# Recognizing a helical surface on a DUF7370 protein

A binder for this site on a Morganellaceae DUF7370 family protein must cover leucines and tyrosine rings while accommodating the polar and charged groups among them. The candidate is an 87-residue helical minibinder. All structures and outcomes here are computed, not measured.

Target sequence: MQITLDDVKPMIAELGFTLPDSVLSLLLSQVNAKSGCLEANYDETTQKLLLIYTVVRLASLSGARKDIITERS

Starting binder: SEEELLIRLSKESAGNPEQAFFVIMAAALYVIRAKLEADRAIEIFRISLSVADKENREIFLNAVEHAYRDDPEMMRRIRELRREFGQ

This is the structural model for those sequences.
């Protein structure tokens, strides 16, 4: 399964950090290149959750926001 | 629950490092987003590390250390996990 910028941008916006589309596209390319291993064991919904969460997690390491784990109340 | 799902998927990924990469990274994001209590977060991190190979453990530990870099208590506990898993 392959995911796109449109699949991950809503969650990135929800979490309140930003990064250049070029950086996000590189992360997507890396994750999409490895995604084939999920097809044998997971349904489409589970694959999408795992892929989106993985890209967003990697993006959060590269993003402008420093303290994602301490979201303001 | 999403927490129960991610824990189950993590355990099921044992012996499959390509799948484990996705599952442990997703579990880490869940812990951070849900703001889980420290004891529960560490328990989930230990499960993730137990199913990861050497390369995935390093990627995972670097990521969670970054996320908790401003929390000295969590950093101490994460460094203990790093030692436990030989990283």

The binder's second helix runs along the site, from Gln19 beside target Tyr42 to Arg33 beside target Glu14, flanked by helices 1 and 4. Each round mutates the template, meaning the best binder so far, and is judged against it.

## Round 1: p.Phe22Ser + p.Ala63Lys

What p.Phe22Ser + p.Ala63Lys produces is much weaker predicted binding. In the template, Phe22 on helix 2 nestles among target residues including Leu38, Leu51 and Thr54, while Ala63 on helix 4 meets target Leu61. The variant cannot be placed reliably. Losing the ring is a plausible cause, although lysine may contribute.

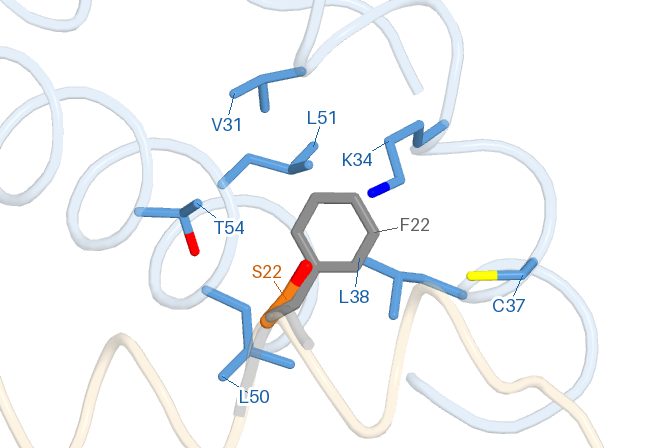
The p.Phe22Ser variant overlaid on the template's pose, with the old side chain gray, the new orange, and target residues including Leu38, Leu51 and Thr54 blue. In every panel, a dashed line is a polar contact in that particular model; the text goes by what most predictions agree on, which may be fewer bonds.

## Round 2: p.Leu9Trp + p.Arg33Val

The p.Leu9Trp + p.Arg33Val variant is predicted to be far less able to bind. Leu9 on helix 1 originally touches target Tyr42 and Leu50, and Arg33 forms a salt bridge with target Glu14. No dependable complex emerges, but tryptophan may crowd its site, and valine cannot pair with a charge.

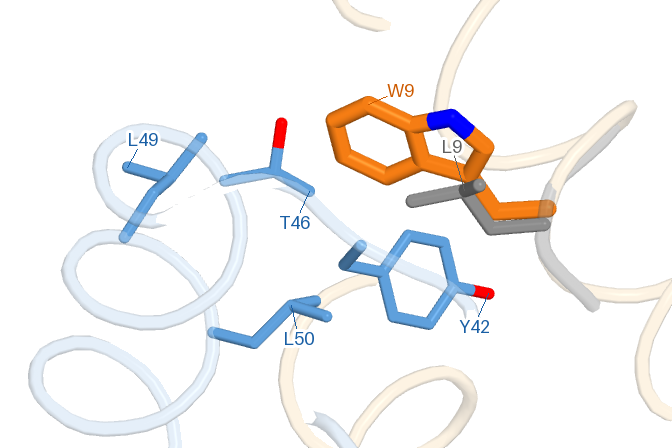
Mutation p.Leu9Trp beside target Tyr42, Thr46 and Leu50.

## Round 3: p.Met25Ile + p.Ala63Arg

The binder is changed by p.Met25Ile + p.Ala63Arg, and severe impairment of predicted binding follows. On helix 2, isoleucine keeps methionine's contacts with target Thr54 and Arg57 but loses Leu58, perhaps through shorter reach. Arg63 preserves alanine's contacts, yet brings positive charge near target Arg57.

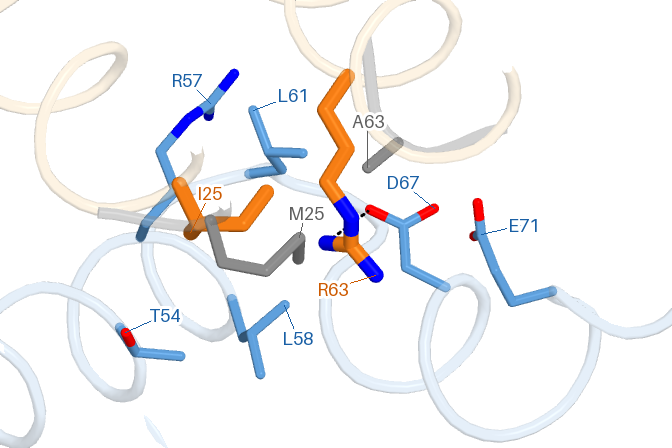
Mutations p.Met25Ile and p.Ala63Arg with target Arg57, Leu58 and Leu61.

## Round 4: p.Ala67Ile

Prediction places p.Ala67Ile below the template. On helix 4, isoleucine rests against target Arg57, which alanine only grazes. However, binder Phe21 and Met25 lose target Thr54, suggesting that the larger residue unsettles nearby packing.

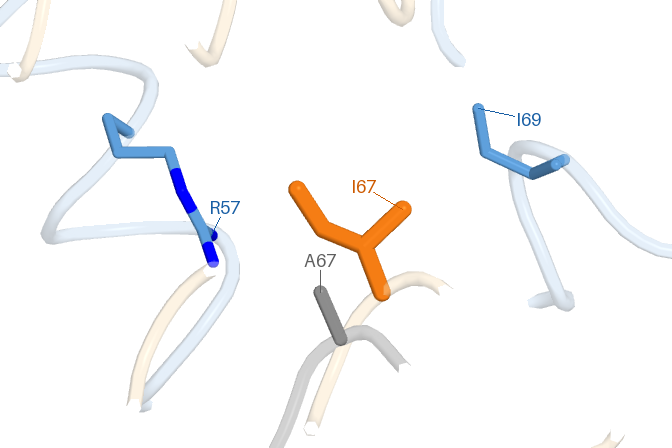
Mutation p.Ala67Ile with target Arg57 and Ile69.

## Round 5: p.Phe21Leu + p.Ala63Arg

What p.Phe21Leu + p.Ala63Arg yields is much weaker modelled binding. The pair removes a helix 2 ring that touches target Thr54 and again adds charge near target Arg57. Either could matter, and the variant's placement is uncertain.

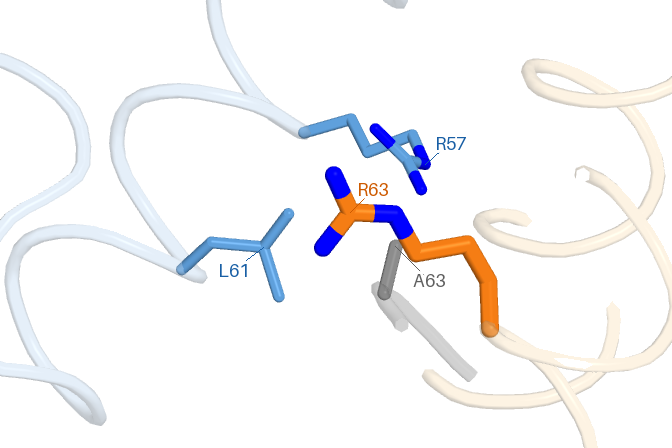
Mutation p.Ala63Arg beside target Arg57 and Leu61.

## Round 6: p.Arg69Leu

The p.Arg69Leu variant is expected to bind better, and becomes the template. Neither side chain at this loop position steadily touches the target, and some packing elsewhere is lost, so the contacts do not explain the gain.

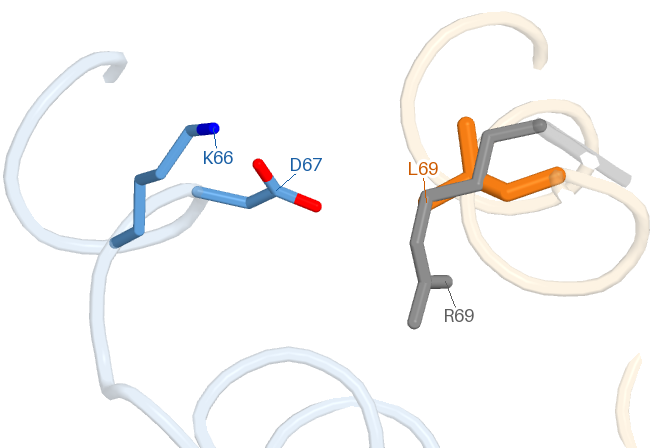
Mutation p.Arg69Leu with target Lys66 and Asp67.

## Round 7: p.His66Asn

The binder receives p.His66Asn, with essentially no net effect on predicted binding. Both residues lean from helix 4 onto target Leu61, so the ring appears dispensable. The template keeps histidine.

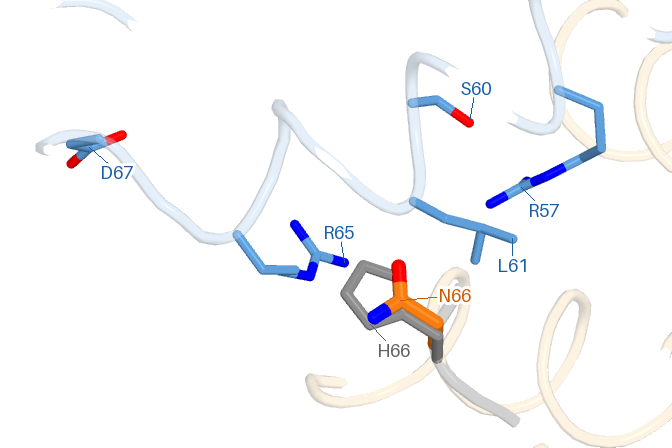
Mutation p.His66Asn near target Arg57, Ser60 and Leu61.

## Round 8: p.Gln19Pro + p.Ile32Tyr

Modelling places p.Gln19Pro + p.Ile32Tyr above the template, and both are carried forward. Proline gives up glutamine's hydrogen bonds to target Asn41 and Tyr42 but still touches Cys37 and Tyr42. Binder position 32 switches from target Arg57 to Leu15. Proline may steady the start of helix 2, or tyrosine may cover nonpolar surface better; their effects are not separated.

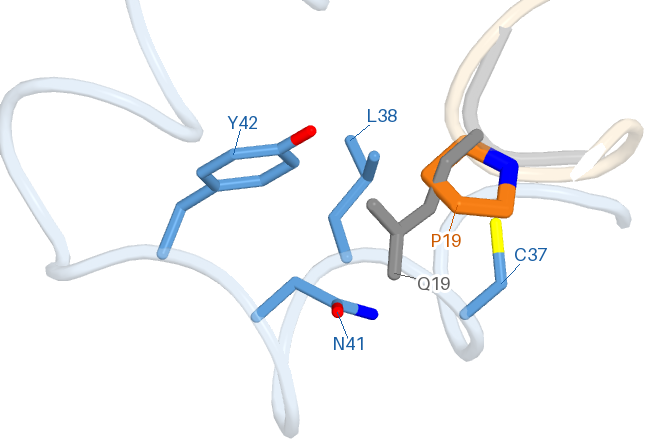
Mutation p.Gln19Pro beside target Cys37, Asn41 and Tyr42.

## Round 9: p.Arg33His + p.Ile59Gly

What p.Arg33His + p.Ile59Gly produces is weaker computed binding. Histidine retains target Leu15 but loses Met11, the Glu14 salt bridge and the Tyr53 hydrogen bond. Binder position 59 has no lasting target contact, though glycine there could loosen helix 4.

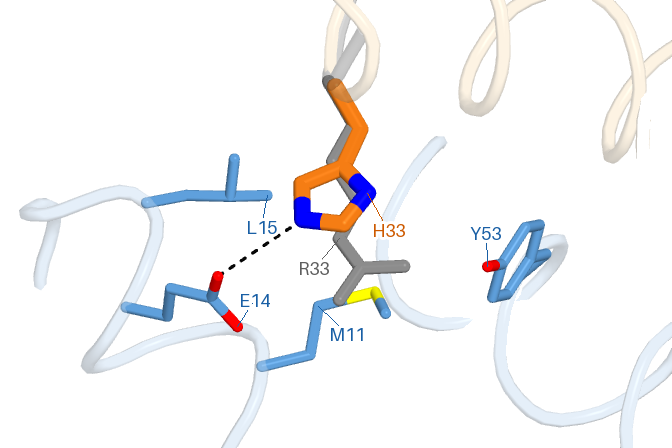
Mutation p.Arg33His with target Met11, Glu14, Leu15 and Tyr53.

## Round 10: p.Leu5Tyr + p.Leu29Gln + p.Leu69Arg

The p.Leu5Tyr + p.Leu29Gln + p.Leu69Arg variant is predicted to bind better, and becomes the template. On helix 1, Tyr5 touches and hydrogen-bonds to target Thr46, where leucine has no steady partner. On helix 2, Gln29 preserves leucine's packing against target Tyr53, Val56 and Arg57 while adding a hydrogen bond to Arg57. Binder position 69 reverts, still without steady contact. The new hydrogen bonds plausibly help, but no mutation can be credited alone.

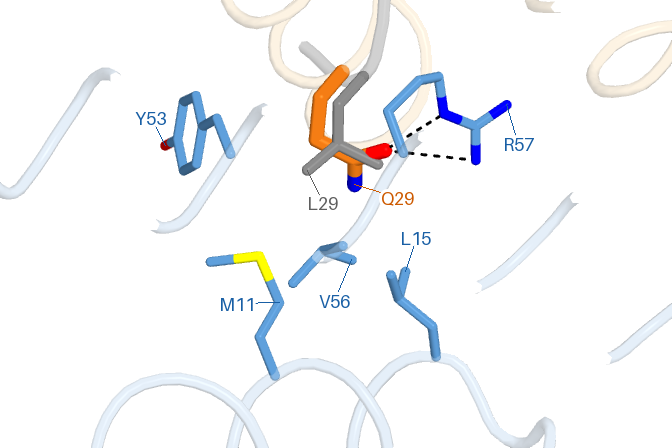
Mutation p.Leu29Gln among target Tyr53, Val56 and Arg57.

## Round 11: p.Tyr5Gln

The binder is changed by p.Tyr5Gln, and predicted binding stays about the same. Glutamine loses the ring's packing against target Thr46 but keeps a hydrogen bond to it, which may be the more useful interaction. The template retains tyrosine.

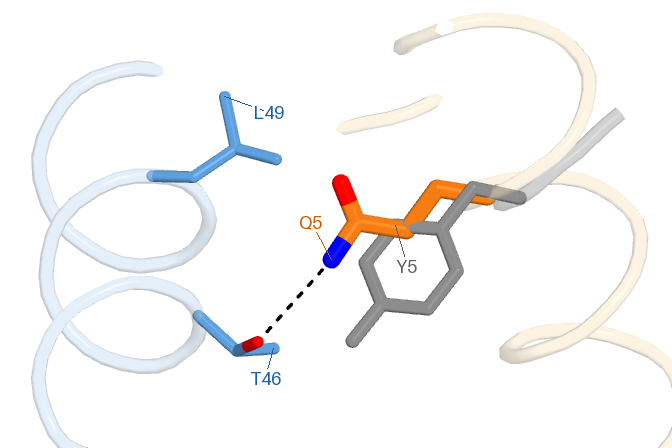
Mutation p.Tyr5Gln beside target Thr46 and Leu49.

## Round 12: p.Leu9Tyr

Prediction places p.Leu9Tyr far below the template. Tyr9 keeps contact with target Tyr42 and hydrogen-bonds to Thr46, but binder Tyr5 loses that same threonine. The bulkier residue seems to displace its neighbour, so a new bond need not be a net gain.

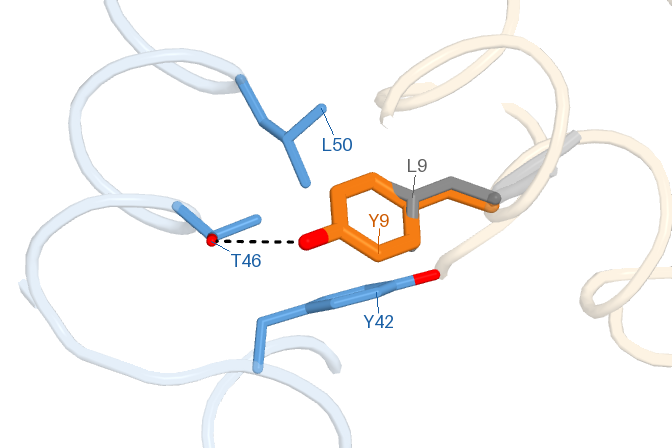
Mutation p.Leu9Tyr with target Tyr42, Thr46 and Leu50.

## Round 13: p.Pro19Gln + p.Phe22Ile

What p.Pro19Gln + p.Phe22Ile yields is much weaker predicted binding. Gln19 recovers its hydrogen bonds to target Asn41 and Tyr42. Ile22 gains target Leu50 but gives up packing against Ser35, Cys37 and Thr54. A branched side chain probably fills the ring's space poorly, although the reversion may also cost something.

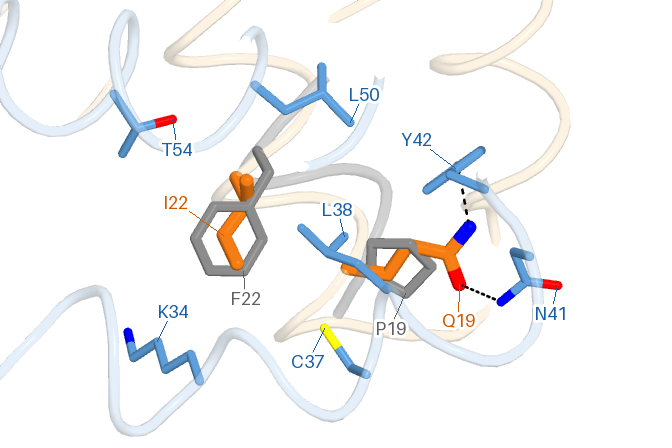
Mutations p.Pro19Gln and p.Phe22Ile with target Cys37, Leu38, Asn41 and Tyr42.

## Round 14: p.Ala67Asp

The p.Ala67Asp variant is expected to be less able to bind. Aspartate turns a glancing contact with target Arg57 into a salt bridge, but binder Phe21 loses target Thr54, and Phe22 loses its backbone hydrogen bond there. As with isoleucine, engaging Arg57 from here appears to disturb helix 2.

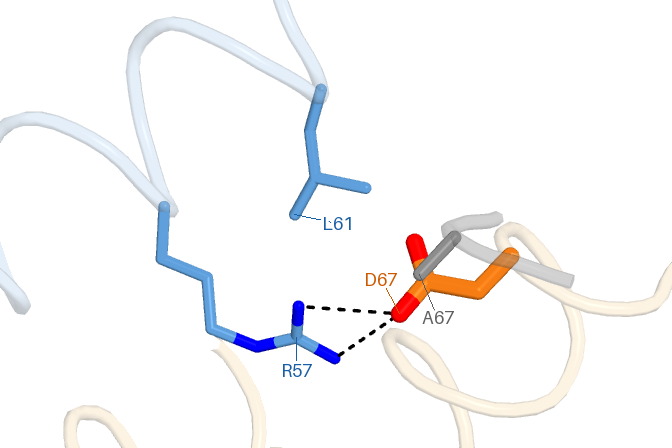
Mutation p.Ala67Asp beside target Arg57 and Leu61.

## Round 15: p.Pro19Asp + p.Met25Phe + p.Gln29His

The binder receives p.Pro19Asp + p.Met25Phe + p.Gln29His, and modelled binding is severely impaired. Charge replaces proline beside target Cys37, and rigid rings replace flexible chains against target Arg57. Without a trustworthy bound arrangement, charge burial and crowding remain conjectures.

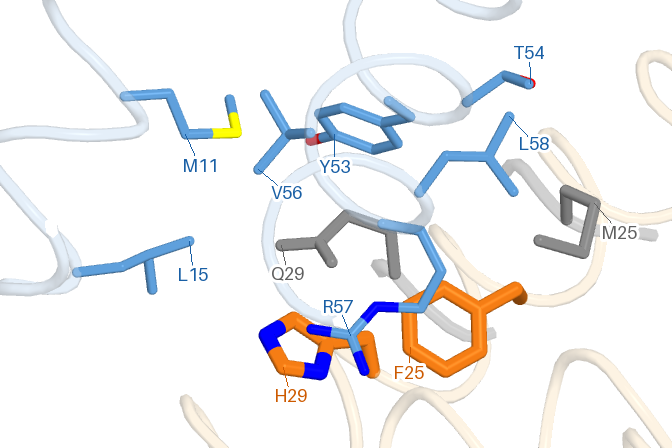
Mutations p.Met25Phe and p.Gln29His overlaid on the template's pose, with target Tyr53, Arg57 and Leu58.

## Round 16: p.Glu2Thr + p.Val23Ile

Modelling places p.Glu2Thr + p.Val23Ile roughly level with the template, which stays. On helix 1, Thr2 forfeits glutamate's hydrogen bond and packing with target Tyr53 and merely brushes Leu49. On helix 2, Ile23 covers target Tyr42 and Leu50 as valine does. Both changes may be tolerated, or they may cancel.

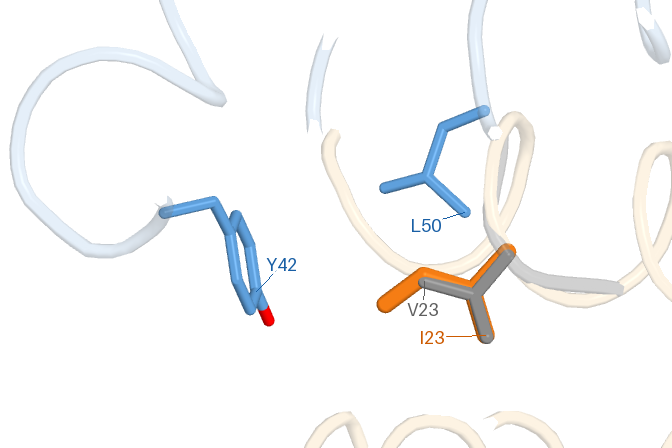
Mutation p.Val23Ile beside target Tyr42 and Leu50.

## Round 17: p.Phe22Trp

What p.Phe22Trp produces is much weaker computed binding. Tryptophan reaches target Val31 but loses Cys37 and the backbone hydrogen bond to Thr54, and binder Phe21 also leaves that threonine. The larger ring apparently fits this pocket poorly.

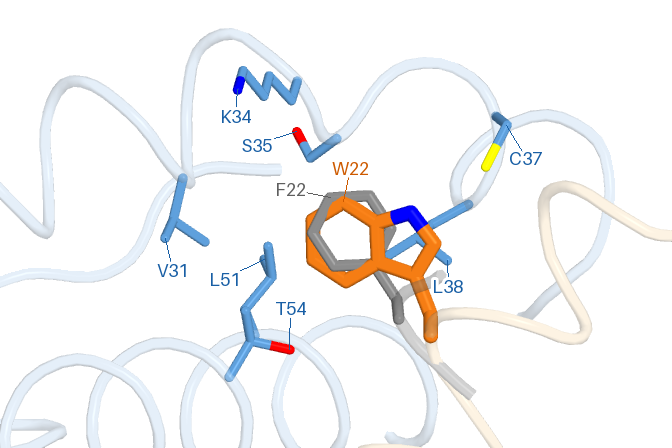
Mutation p.Phe22Trp among target Val31, Cys37, Leu38 and Thr54.

## The resulting design

The best design is the round 10 template, carrying p.Leu5Tyr + p.Gln19Pro + p.Leu29Gln + p.Ile32Tyr. It is predicted to bind far better than the starting binder, with a confidently modelled interface.

Final binder: SEEEYLIRLSKESAGNPEPAFFVIMAAAQYVYRAKLEADRAIEIFRISLSVADKENREIFLNAVEHAYRDDPEMMRRIRELRREFGQ

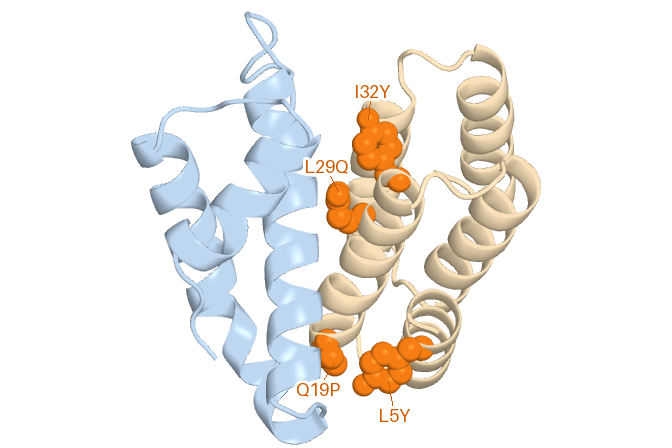
The final complex, with the target pale blue, the binder pale orange, and side chains that differ from the start as orange spheres.

## What this target wants

The predictions favor an interface carried by binder helix 2. Phenylalanine suits position 22, against target Leu38, Leu51 and Thr54: tryptophan fares much worse alone, as do serine and isoleucine in combinations. The favored designs also have an aliphatic residue at 23, flexible methionine at 25 and arginine at 33, paired with target Glu14.

Around this core, they favor hydrogen-bonding side chains at binder positions 5 and 29, facing target Thr46 and Arg57, along with binder Pro19 and Tyr32. These gains all come from combined mutations.

On the binder, the predictions argue against an aromatic residue replacing Leu9, against enlarging Ala67 and, less certainly, against long cationic side chains at 63, which are never tested alone. An added contact appears worthwhile only when the surrounding interface can accommodate it.